# Side-chain swaps in a nanobody against a bacterial DUF503 protein

The nanobody in this study covered a patch of β-strands and neighbouring loops on its target, a bacterial DUF503 domain-containing protein. That surface mixed small polar and hydrophobic side chains with charges of both signs. All structures and binding effects described here were computed, not measured, and may be mistaken.

Target sequence: MHIAMLTITFSLPGCGSLKEKRQRMGGMHERFGRNPSVAVCESGEHNSHDASEWSFVVVAASRREVESLCSRIEDKIQSTVDARIISVTREFL

Starting nanobody: QVQLVESGGALVQPGGSLRLSCAASGFTFTIGLMRWYRQAPGKEREWVAGMDLRDGTTSYEDSVKGRFTISRDDARNTVYLQMNSLKPEDTAVYYCNVLRNGDYWGQGTQVTVSS

Numbering is sequential along each chain and follows no antibody scheme. In the binder's CDR1, I31 lay against target I86, L33 rested on target D50 and A51, and R35 formed a salt bridge with target E45. CDR2 gathered D52, R54 and D55 around target R84, while L99 of CDR3 contacted target T9, E45 and I86. Each variant was made from, and compared with, the best design so far, called the baseline.

1. Swapping L to T at position 33, G to S at position 50 and D to S at position 52 weakened predicted binding. The variant could not be placed reliably on the target. Binder D52 had hydrogen-bonded to target S11 and paired with target R84, so losing its charge may have mattered, although the swaps were not separated.

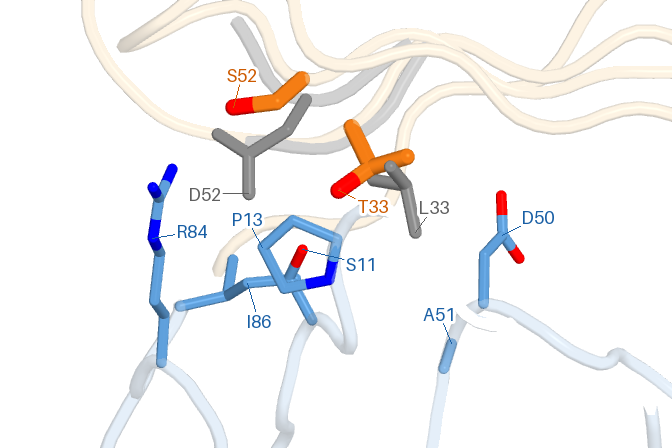
L to T at position 33 and D to S at position 52, overlaid on the baseline pose, with old side chains gray, new ones orange and target residues, including S11, D50 and R84, blue. Only one of the repeated predictions is pictured each time, with dashes for its possible hydrogen bonds; a bond that most other predictions lack is treated as absent in the text.

2. G to R at position 50 ranked worse. This CDR2 glycine had only grazed target D50, and the arginine gave no dependable binding geometry. An opposite charge nearby might seem inviting, but there was probably too little room for so long a side chain.

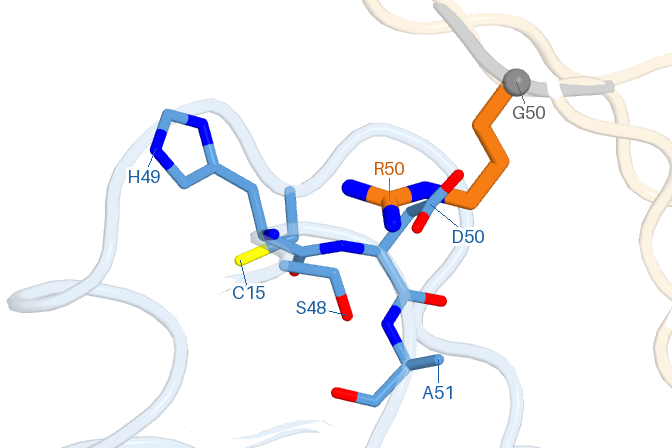
G to R at position 50, overlaid on the baseline pose near target H49, D50 and A51.

3. R to A at position 54 came out ahead in the prediction. The CDR2 arginine had hydrogen-bonded to the backbone of target I85, but also held its positive charge close to target R84. Alanine still touched R84, and binder D52 gained packing against target P13 and R84. Relief of repulsion apparently outweighed the lost hydrogen bond, and this variant became the baseline.

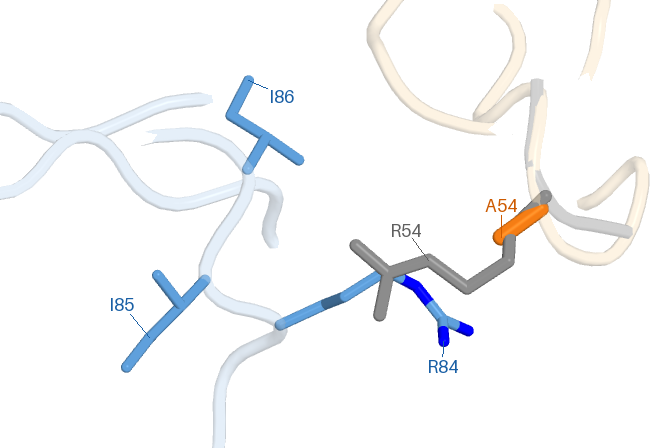
R to A at position 54, beside target R84, I85 and I86.

4. I to F at position 31, D to N at position 52 and S to H at position 59 brought a large predicted loss. No trustworthy pose emerged. Asparagine could not keep the salt bridge to target R84, and phenylalanine may have crowded target I86, but neither effect was isolated.

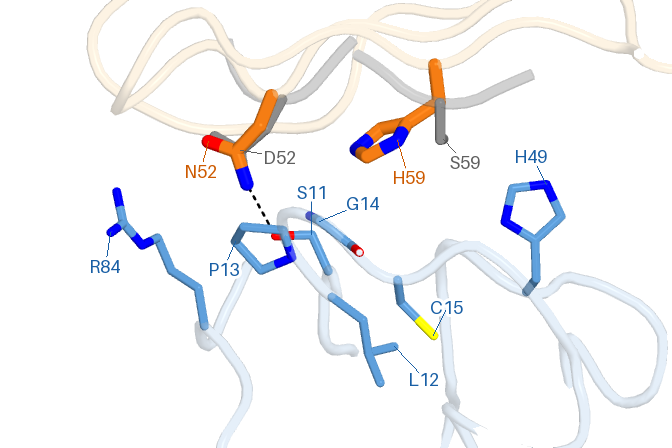
D to N at position 52 and S to H at position 59, with target S11, C15 and R84.

5. With L to F at position 33, predicted binding was far weaker. The CDR1 leucine had fitted against target D50 and A51, where a loop meets a strand, whereas the variant found no convincing placement. A broad, rigid ring was probably too bulky for that spot.

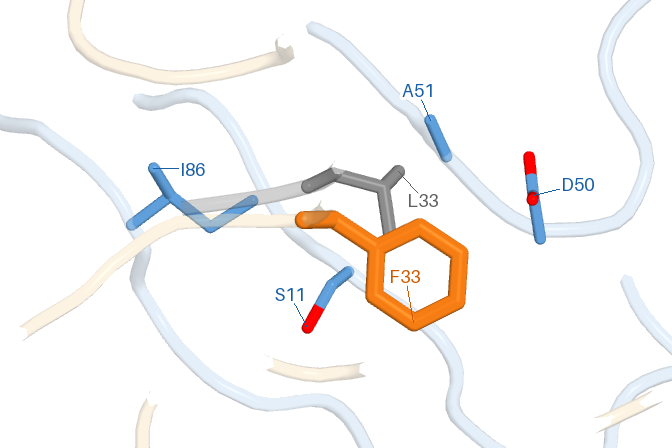
L to F at position 33, among target S11, D50, A51 and I86.

6. The variant with D to N at position 55, L to K at position 99 and N to P at position 101 came out behind. Binder K99 made salt bridges with target E45 and E53 but gave up leucine's contact with target I86. In CDR2, position 55 lost its salt bridge to target R84, and D52 and A54 stopped packing against that residue. The new charge pairs seemingly did not repay the combined losses.

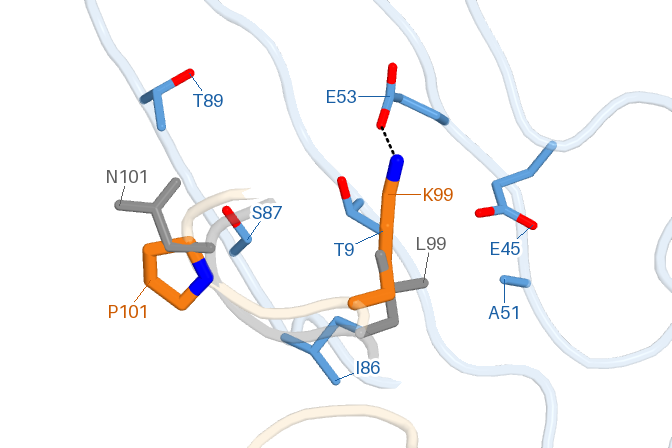
L to K at position 99 and N to P at position 101, near target E45, E53, I86 and S87.

7. L to T at position 99 gave a predicted loss. Threonine still touched target I86 and hydrogen-bonded to target E45, but lacked leucine's packing on target T9 and E45. Nonpolar reach across the strands appeared to be worth more than the added polar bond.

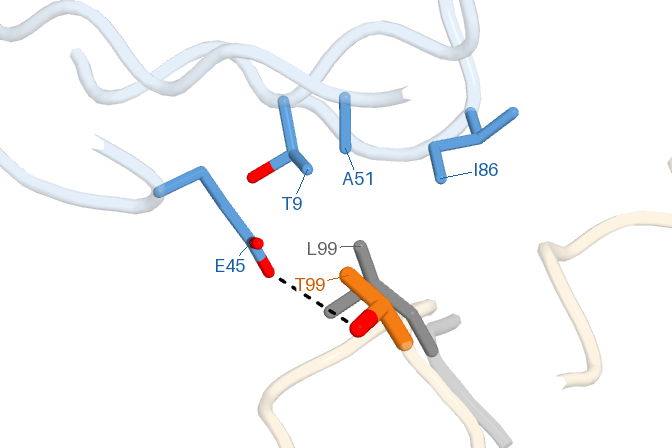
L to T at position 99, facing target T9, E45 and I86.

8. S to G at position 59 left the ranking about unchanged. In the baseline, this CDR2 serine only brushed target C15 and D50, and glycine made no consistent contact. There was evidently little to lose, and serine was retained.

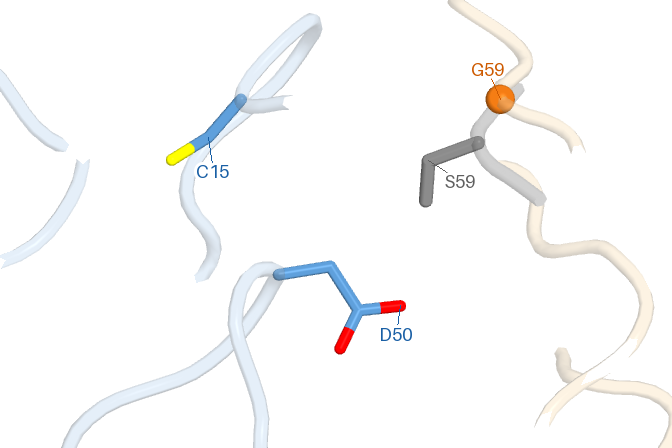
S to G at position 59, near target C15 and D50.

9. Together, L to M at position 33, D to F at position 52 and D to R at position 55 ranked far worse. The complex could not be modelled with confidence. Both binder aspartates had paired with target R84, so removing them while adding a positive charge may have turned attraction into repulsion.

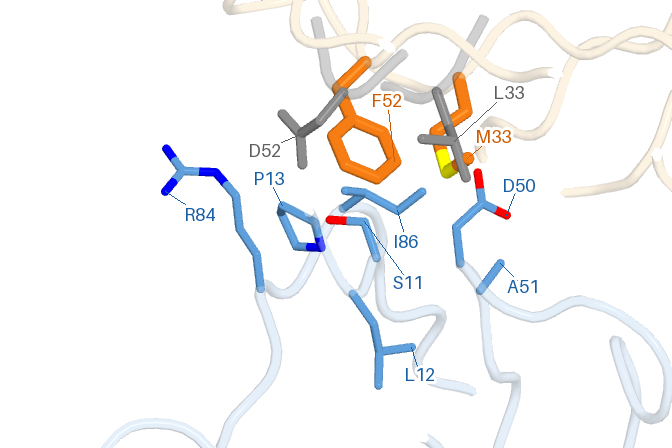
D to F at position 52 and L to M at position 33, with target S11, P13, D50 and R84.

10. Predicted binding was much weaker after L to Y at position 33, G to F at position 50 and D to V at position 55. No reliable pose remained. The two rings may have competed for space beside target D50, and valine could not form a salt bridge with target R84.

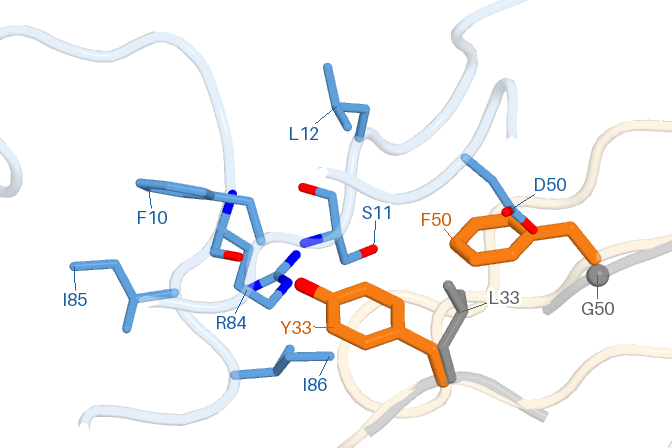
L to Y at position 33 and G to F at position 50, overlaid on the baseline pose near target S11, D50 and I86.

11. Combining L to I at position 33, D to F at position 52 and L to P at position 99 put the variant far behind. Its placement was uncertain. Phenylalanine could not reproduce aspartate's polar bonds to target S11 and R84, and proline may have distorted CDR3, but the loss could not be assigned to any one swap.

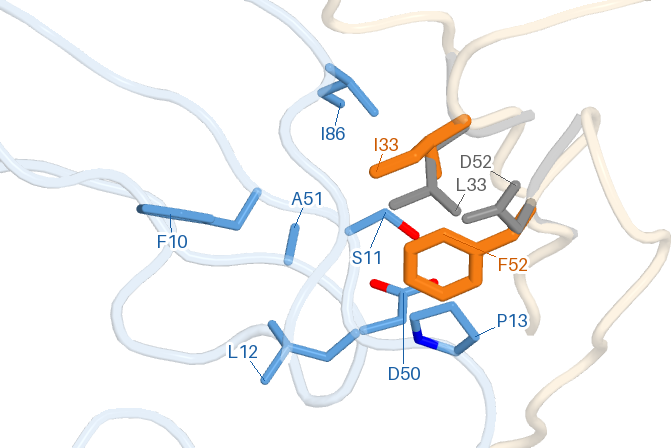
D to F at position 52 and L to I at position 33, overlaid on the baseline pose near target S11, P13 and D50.

12. G to L at position 32, D to Q at position 52 and T to Y at position 57 produced a large predicted loss. Binder G32 had skimmed target I86, while D52 and T57 had rested on target P13. Added bulk and the missing negative charge were both plausible causes, with no credible pose to distinguish them.

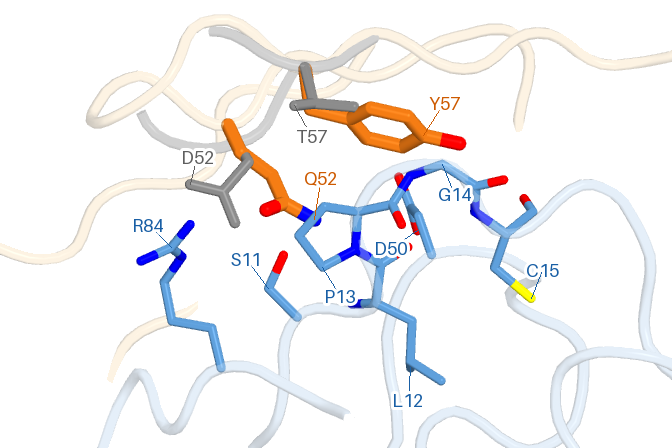
D to Q at position 52 and T to Y at position 57, overlaid on the baseline pose near target S11, P13 and R84.

13. L to G at position 99 ranked far worse. Glycine removed the side chain that had spanned target T9, E45 and I86, and the model no longer settled on a pose. Alongside the milder loss with threonine, this suggested that leucine anchored CDR3.

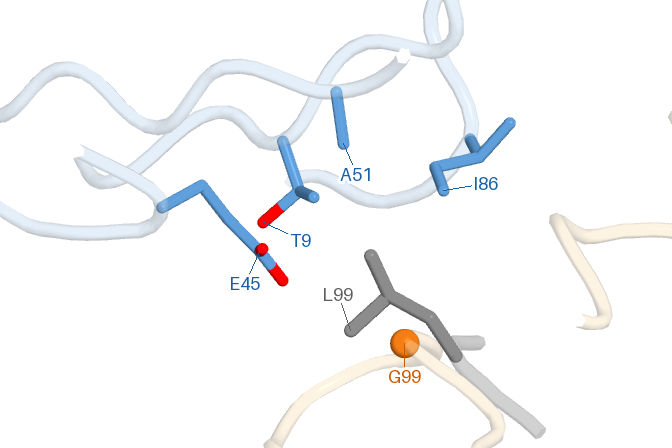
L to G at position 99, opposite target T9, E45 and I86.

14. R to F at position 35, D to E at position 55 and R to K at position 100 made predicted binding far weaker. No dependable complex resulted. Two swaps preserved charge, and binder R100 had reached target S87 through a backbone hydrogen bond. Losing the salt bridge from binder R35 to target E45 was therefore the likeliest cause, though it was not tested alone.

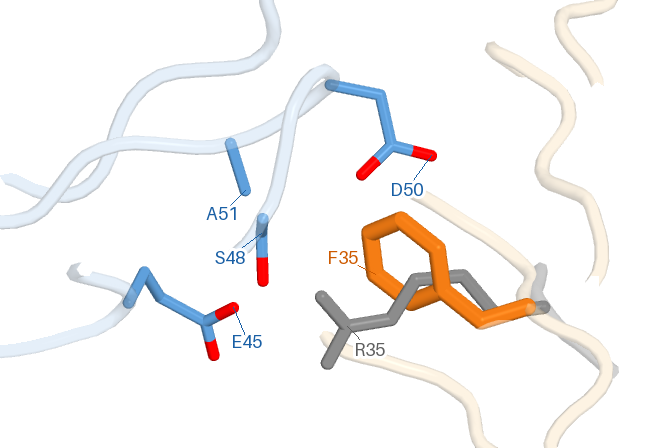
R to F at position 35, overlaid on the baseline pose near target E45, S48 and D50.

15. D to G at position 55 came out roughly level with the baseline and was not carried forward. The salt bridge to target R84 disappeared, as did the packing of framework residue W47 on target D50. That bridge seemed dispensable, perhaps because binder D52 still paired with the same arginine.

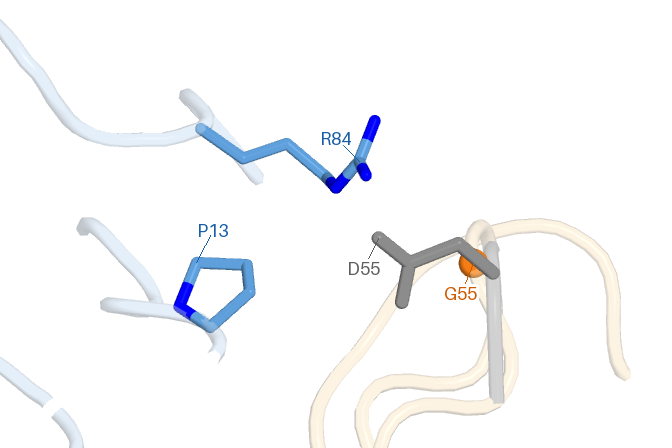
D to G at position 55, beside target P13 and R84.

16. L to I at position 33, S to T at position 59 and N to S at position 101 brought a large predicted gain. Binder I33 kept the contacts with target D50 and A51 and added target S11, T59 packed against target G14, and S101 only brushed target S87. Elsewhere, binder I31 reached target R84, while binder W47 lost its hydrogen bond and packing with target D50. The two β-branched side chains may have fitted the surface more closely, although no swap could be credited alone. All three entered the baseline.

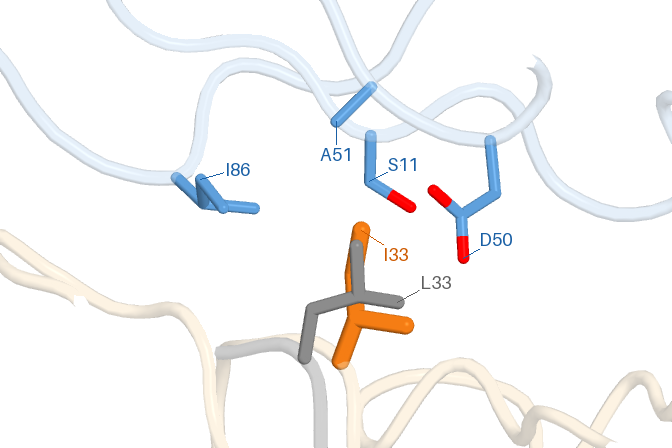
L to I at position 33, among target S11, D50, A51 and I86.

17. A to R at position 54 fell far behind in the prediction. The swap returned a positive charge to the neighbourhood of target R84, and binder I31 lost its contact with that residue. This supported the repulsion inferred from variant 3, and alanine stayed.

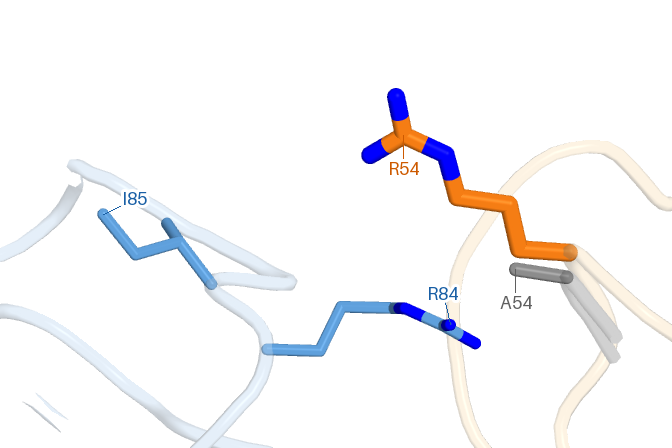
A to R at position 54, beside target R84 and I85.

The best design overall was variant 16, carrying I33, A54, T59 and S101. It ranked far better than the starting nanobody, and its interface was predicted with moderate confidence.

Final nanobody: QVQLVESGGALVQPGGSLRLSCAASGFTFTIGIMRWYRQAPGKEREWVAGMDLADGTTTYEDSVKGRFTISRDDARNTVYLQMNSLKPEDTAVYYCNVLRSGDYWGQGTQVTVSS

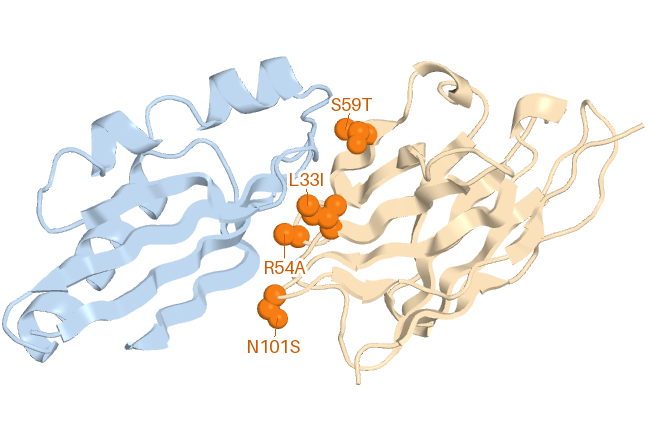
The whole final complex, with the target pale blue, the binder pale orange and side chains that differ from the start as orange spheres.

Against this target, the predictions favored aliphatic side chains at two binder positions: isoleucine or leucine at 33 against target D50 and A51, and leucine at 99 across target T9, E45 and I86. They also favored keeping binder D52 opposite target S11 and R84, and binder R35 opposite target E45 and D50, although those two were changed only alongside other swaps. Position 54 was best small and uncharged, and threonine at 59 belonged to the top-ranked combination, whereas the charge at 55 appeared optional. The changes to avoid were a positive charge beside target R84, an aromatic ring at binder position 33, a bulky replacement for binder G50, and a shorter or more polar side chain at binder position 99.